# Designing an antibody against a DUF4258 domain-containing protein

The target is a DUF4258 domain-containing protein: MDIKKIQTKIKSGEYEISYHAEKERYAEDIDIHDLETAILNGEILEEYVHDPRGPSCLILGYSKGRPIHIVCGYTKTGWIRIITVYIPKAPKWIDEKTRAKGEKNGS

The starting antibody Fv, numbered sequentially along each chain: VH: QVQLVQSGAEVKKPGASVKVSCKASGYTFTNYDIEWVRQAPRQGLEWMGEILPFRGNARLNQKFKDRVTMTRDTSTSTVYMELSSLRSEDTAVYYCARWSDGSYAAYWGQGTLVTVSS VL: DIVMTQTPLSLSVTPGQPASISCRSSQSLVYKDGYTSLYWYLHKPGQPPQLLIYEASKRASGVPDRFSGSGSGTDFTLKISRVEAEDVGVYYCMQTKFDSLTFGGGTKVEIK

Predicted starting complex, target first:
């Protein structure tokens, strides 16, 4: 997946947010501005090419210094689907870029 | 490299308006929020608001929301902060700033002195 | 609205001696996930503000290890283990949790 292409889709409004990601972002006080900002300054940390639901990636970005992880993929029509949104923290993450040893990817 | 270059000093009378510019370079302008912060003489730092340039939408400090307008021009990579109905207590150095990614220091403009005097 | 209170208002420190600056917020700066939205800035005369500490305790890139941040919930501390001449300026705590940036009133650090 290409971060520049993803960012272009976000800027044009060609994205949707899953029900799961909506619940997660509300629980963490991540508004739409925060979500968009984090993707626009984001980088791809991991790619999940064998996901049964189709290829997806993990993006790390920031809003006002707060690190945010976004998992996204493409819809059949070529939009971005935001699958999950969360704040990286212990024990799964040592820091915002480094997954703890032995932790599982995705989901 | 990331640079934020602000417009020059202004002297204004009470009741006037001032529009400070902040020209960005060295990064994708539309991808990062720009913050506006001021410091009055012998006072601390005060946040005025922020703008996300790709949409042009802003979040404003409630103290200023009736007097501040934040806009941008994506063709020149420039954000603007306009403060209206100026008062003597609006005399300050006005800064624009961009957040860094993680552990880097935030990027700041050089500051713009606005003096409001009768 | 959130209030950020710094103490002391000023410090006069002999070179090489430690300094400690306190910041208290009127509301918790810790998100449910444990992220602490507390930052420390140094504003030196004639320069823009400089980020020292983010997430309450993490040093920004290029910041000397004599600077350390600590704290919990509403109470935070910036320590300088050995104050040097270049540390002169006004120190600010700042928060970002409540869809706003709120600075403390500042602490001026001077060398005796």

All structures and outcomes here are computed predictions, untested by experiment.

## Heavy-chain loops and their neighbours

The first mutant combines heavy F54M and light D99Q. Heavy Phe54 rests against target Lys11, Glu36 and Leu40, while light Asp99 sits near the like-charged target Asp31. In which direction, if any, does binding change?

Result: Predicted binding deteriorates sharply. No reliable pose emerges, so there are no new contacts to interpret, and neither substitution can be blamed alone.

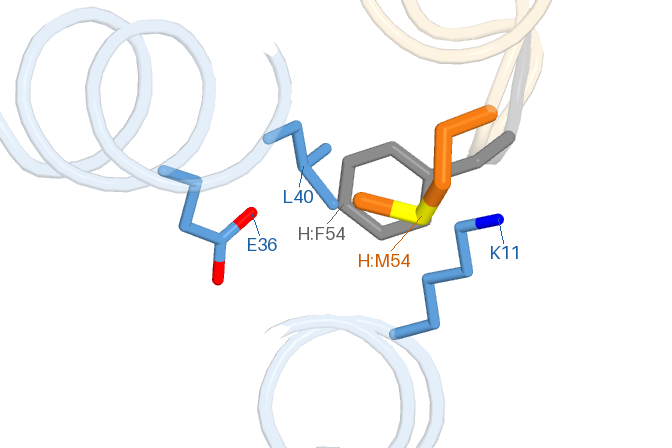
Heavy F54M beside target Lys11, Glu36 and Leu40, with the old side chain gray, the new one orange and target residues blue. Only one of the repeated predictions is pictured each time, with dashes for its possible hydrogen bonds; only those that persist from model to model count as bonds in the text.

Heavy N31S and W99Y shrink two side chains. Asn31 hydrogen-bonds to target Lys11 and the Leu40 backbone, and Trp99 lies against target Lys64 and Gly65. Does this mutant bind more tightly than the working design, still the starting antibody?

Result: No, far less tightly in the prediction. Its placement is uncertain, but serine may be too short for asparagine's hydrogen bonds.

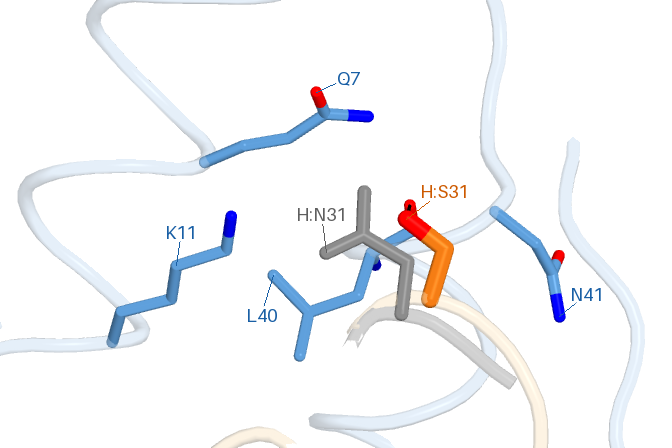
Heavy N31S near target Gln7, Lys11, Leu40 and Asn41.

Heavy F54V, on its own, replaces the CDR-H2 ring touching target Lys11, Glu36 and Leu40 with a small branched group. Does the antibody bind more or less avidly?

Result: Less avidly, the model suggests, with no dependable pose. Valine probably cannot cover the helical surface that phenylalanine spans.

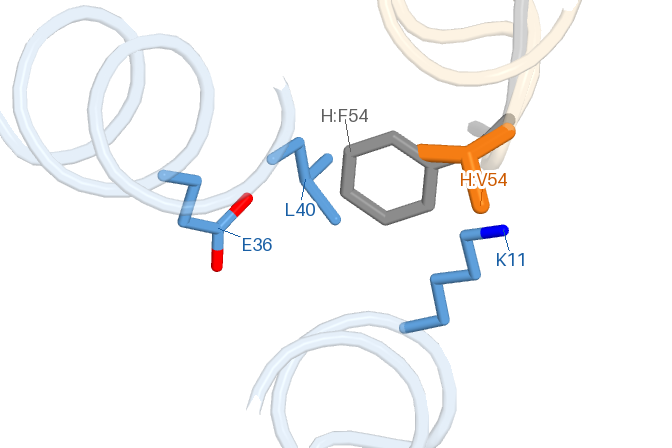
Heavy F54V with target Lys11, Glu36 and Leu40.

In CDR-H3, heavy W99Q removes the indole beside target Lys64 and Gly65, and heavy D101G removes the acid against target Tyr62. Is the pair good or bad for binding?

Result: Good, by prediction, and this becomes the working design. Both new residues only graze the target. Elsewhere, heavy Tyr104 meets target Lys64, light Thr96 hydrogen-bonds to that lysine's backbone, and light Tyr35 settles against target Gly65. Heavy Glu50 loses its salt bridge to the lysine, and light Tyr31 and Asp99 leave target Asp29 and Asp31, respectively. Less bulk may let the target loop seat differently.

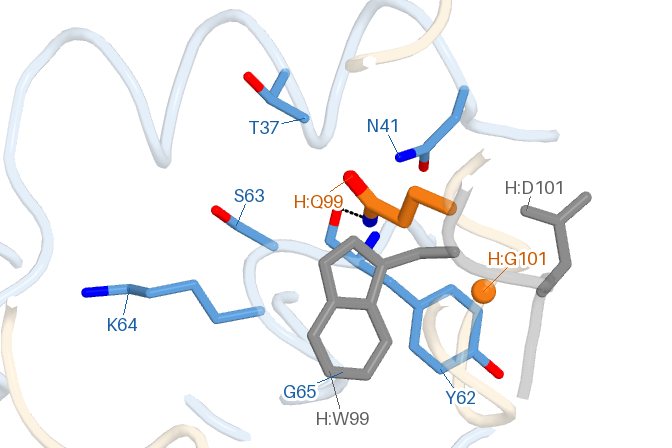
Heavy W99Q and D101G among target Thr37, Asn41 and Tyr62 through Gly65.

Heavy L52I moves the branch point of a CDR-H2 side chain touching target His33. Which way, if any, does binding move?

Result: Computed binding improves, and Ile52 is kept. It touches the same histidine, so the contacts do not explain the gain; branching nearer the backbone may steady the fit.

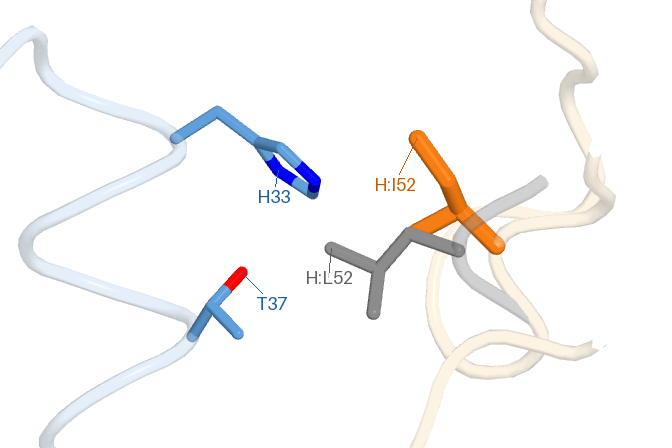
Heavy L52I beside target His33 and Thr37.

## The light chain at the target's Lys64 loop

Light Y35L comes with light T96D. Tyr35, in CDR-L1, lies along target Gly65, Arg66 and Pro67 and hydrogen-bonds to the glycine's backbone. Thr96, in CDR-L3, touches target Lys64 and bonds to its backbone. Does the mutant bind more tightly than the working design?

Result: No, it is predicted to bind much less tightly. The pose is unresolved, though losing the ring or placing a charge against the target backbone could each be costly.

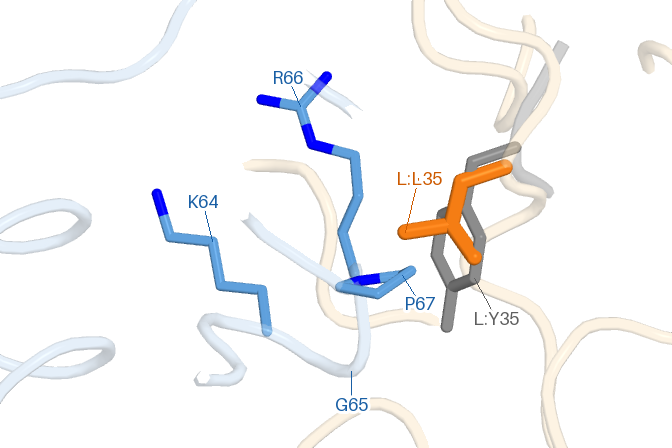
Light Y35L, laid onto the working design's pose, with target Lys64 through Pro67.

Light Y35R and Y39M replace the tyrosines that hydrogen-bond to the backbone of target Gly65 and Lys64, respectively. Does the antibody now bind more or less avidly?

Result: Less avidly, according to the model. Arg35 retains only target Pro67, and Met39 makes no lasting contact. A new salt bridge from light Lys32 to target Asp29 apparently cannot make up for the looser hold on the loop.

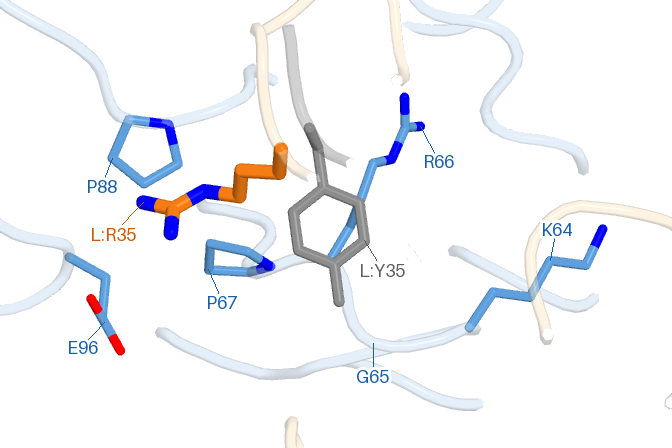
Light Y35R with target Lys64 through Pro67, Pro88 and Glu96.

## Charged and polar contacts on both chains

Heavy R59D reverses a positive charge in CDR-H2 that lies close to target Lys64, itself positive. Is that good or bad for binding?

Result: Very bad, in the prediction. Asp59 finds no stable partner, and the contacts leave the loss unexplained. One possibility is repulsion from target Asp31, which paired with Arg59 in the starting design.

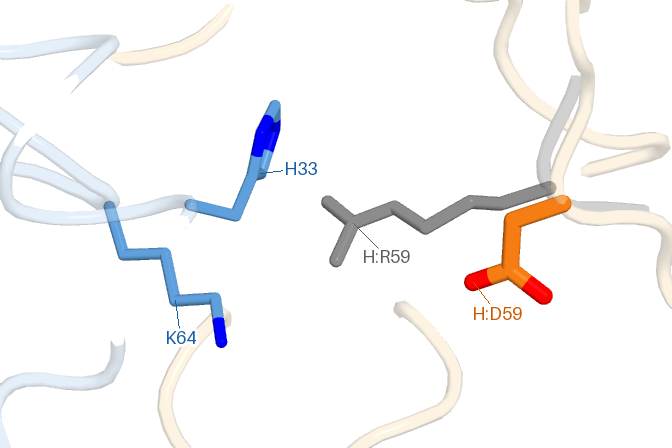
Heavy R59D near target His33 and Lys64.

Heavy N31W enlarges the CDR-H1 residue now bonded to target Gln7, Lys11 and the Leu40 backbone, while heavy R59N removes the charge near target Lys64. In which direction does binding go, if it changes?

Result: Modelled binding deteriorates greatly, and no trustworthy pose is found. Tryptophan is unlikely to reproduce asparagine's hydrogen bonds, but either substitution could be responsible.

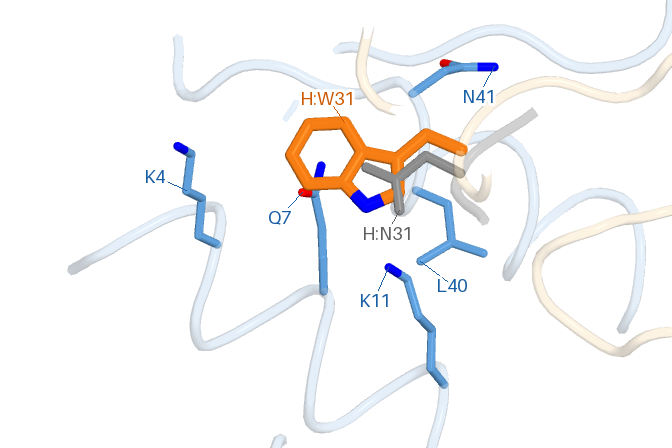
Heavy N31W, laid onto the working design's pose, with target Lys4, Gln7, Lys11, Leu40 and Asn41.

Light D33S is paired with light T96A. Asp33 forms a salt bridge with target Arg66 and touches target Ile87, but lies near the acidic target Glu28. Thr96 bonds to the backbone of target Lys64. Does this mutant bind more tightly than the working design?

Result: No, less tightly, as computed. Ser33 keeps the isoleucine contact and gains a backbone hydrogen bond with the glutamate, while Ala96 scarcely reaches the lysine. Losing the salt bridge and threonine's hydrogen bond probably outweighs the relief from repulsion.

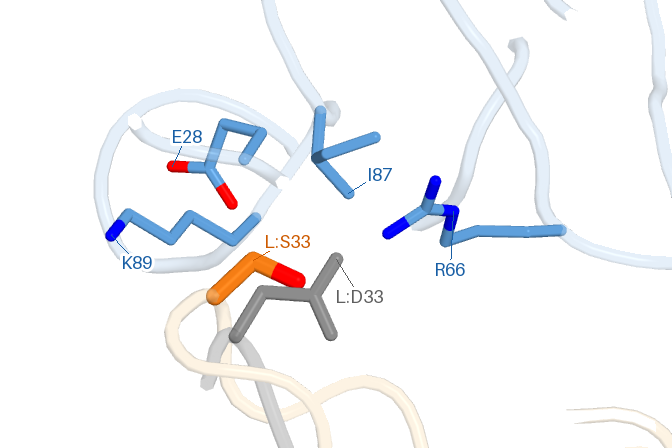
Light D33S among target Glu28, Arg66, Ile87 and Lys89.

## Around target Lys64 and the helical face

Heavy Y104P puts proline in place of a CDR-H3 ring touching target Lys64. Alongside it, light Y35F removes the hydroxyl from the tyrosine bonded to the backbone of target Gly65. Does the antibody bind more or less avidly?

Result: More avidly, the model indicates, and both substitutions join the working design. Pro104 fits against target Lys64 and Gly65, and Phe35 still covers target Gly65 through Pro67. Heavy Gln99 gains a hydrogen bond to the lysine's backbone, and light Leu101 contacts the same residue. The hydroxyl seems dispensable here, and proline may stiffen CDR-H3, but their contributions cannot be separated.

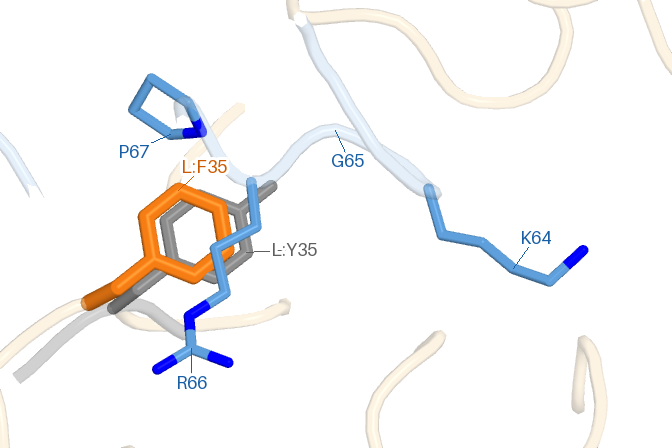
Light Y35F against target Lys64, Gly65, Arg66 and Pro67.

Heavy R59K keeps the charge of a residue now resting on target His33, and heavy Q99A removes the amide bonded to the backbone of target Lys64. Is the pair good or bad for binding?

Result: Neither, as predicted binding is about the same, and the working design stays. Lys59 sits near target Lys64, and Ala99 has no persistent contact. The glutamine's bond may matter little, unless the two effects cancel.

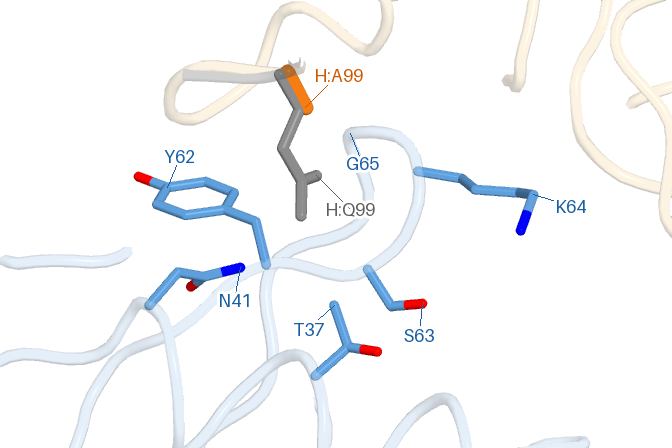
Heavy Q99A with target Thr37, Asn41 and Tyr62 through Gly65.

Heavy Q99M makes that same hydrogen-bonding position hydrophobic, while heavy G101N adds a side chain where glycine skims target Tyr62 and Gly65. Which way, if any, does binding shift?

Result: Predicted binding deteriorates. Met99 leans on target Asn41 and Tyr62, and Asn101 just brushes that tyrosine. Since the alanine mutant tolerates losing the bond, added bulk or poorer shape is the likelier cause.

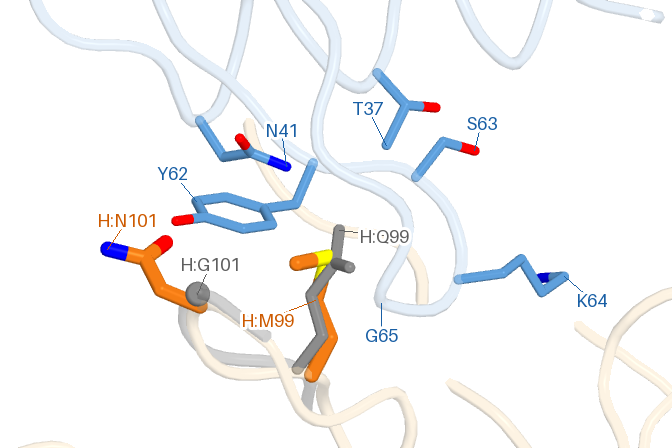
Heavy Q99M and G101N with target Thr37, Asn41 and Tyr62 through Gly65.

Heavy I52F enlarges the residue against target His33, and heavy P104E puts an acid where proline meets target Lys64 and Gly65. Does the mutant bind more tightly than the working design?

Result: No, it is expected to bind far less tightly. Phe52 still touches the histidine, but Glu104 engages nothing steadily. Hydrogen bonds from heavy Asn31 to target Gln7 and from heavy Gln99 to target Lys64 disappear, suggesting a wider disturbance of the fit.

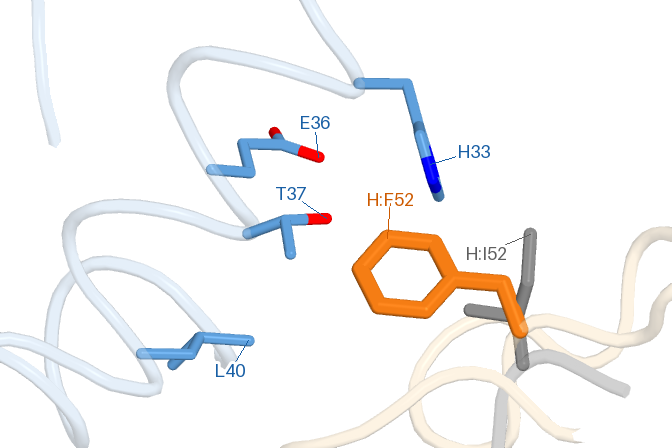
Heavy I52F beside target His33, Glu36, Thr37 and Leu40.

Heavy E35Q neutralizes an acid that now forms a salt bridge with target Lys64, and heavy F54Q replaces the ring on target Lys11 and Leu40. Does the antibody bind more or less avidly?

Result: Much less avidly, by prediction. Gln54 keeps both neighbours and bonds to the backbone of target Lys11, but Gln35 loses its partner. Heavy Gln99 loses its bond to target Lys64, light Thr96 its packing there, and heavy Asn31 its bond to target Gln7. The missing charge and the missing ring may both contribute.

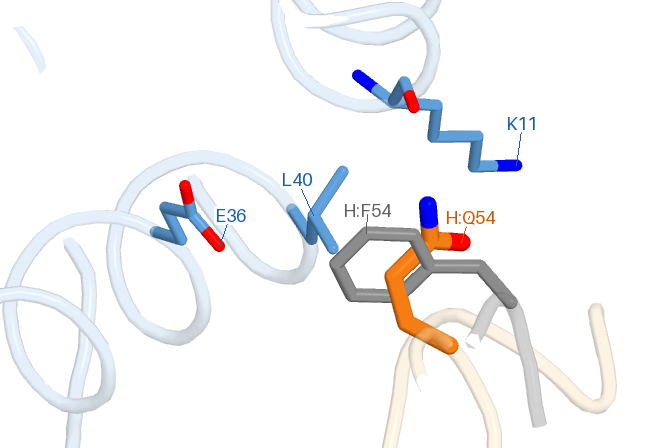
Heavy F54Q with target Lys11, Glu36 and Leu40.

## The whole interface

The best design carries heavy L52I, W99Q, D101G and Y104P with light Y35F, and is predicted to bind far better than the start: VH: QVQLVQSGAEVKKPGASVKVSCKASGYTFTNYDIEWVRQAPRQGLEWMGEIIPFRGNARLNQKFKDRVTMTRDTSTSTVYMELSSLRSEDTAVYYCARQSGGSPAAYWGQGTLVTVSS VL: DIVMTQTPLSLSVTPGQPASISCRSSQSLVYKDGFTSLYWYLHKPGQPPQLLIYEASKRASGVPDRFSGSGSGTDFTLKISRVEAEDVGVYYCMQTKFDSLTFGGGTKVEIK

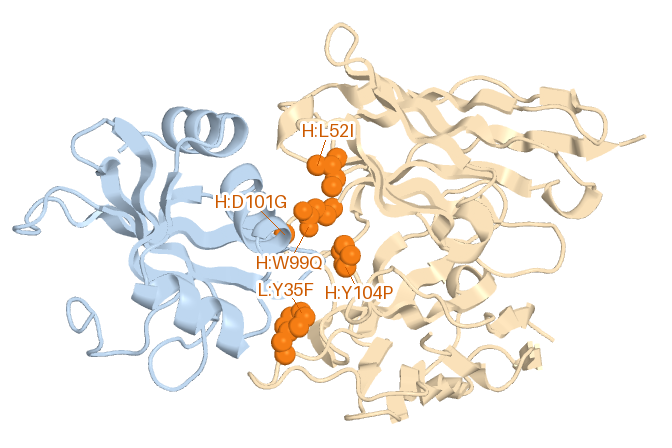
The final complex, with the target pale blue, the antibody pale orange and side chains that differ from the start as orange spheres.

The predictions favor surrounding target Lys64: acids at heavy 35 and 50 for its charge, light Tyr39 and Thr96 for its backbone, and heavy Pro104 and light Leu101 for packing. Nearby, they prefer a compact CDR-H3, with glycine at 101 and glutamine or perhaps alanine at 99. An aromatic ring at light 35 and an acid at light 33 suit the stretch around target Arg66.

On the target's helices, they favor heavy Asn31 for hydrogen bonds, heavy Ile52 against target His33, and heavy Phe54 across target Lys11 and Leu40. Heavy 59 appears best left positive.

They argue most directly against valine at heavy 54 and aspartate at heavy 59. Paired substitutions also caution against giving up the light-chain rings, enlarging heavy 31 or 52, and adding acids at light 96 or heavy 104 merely because a target lysine is close.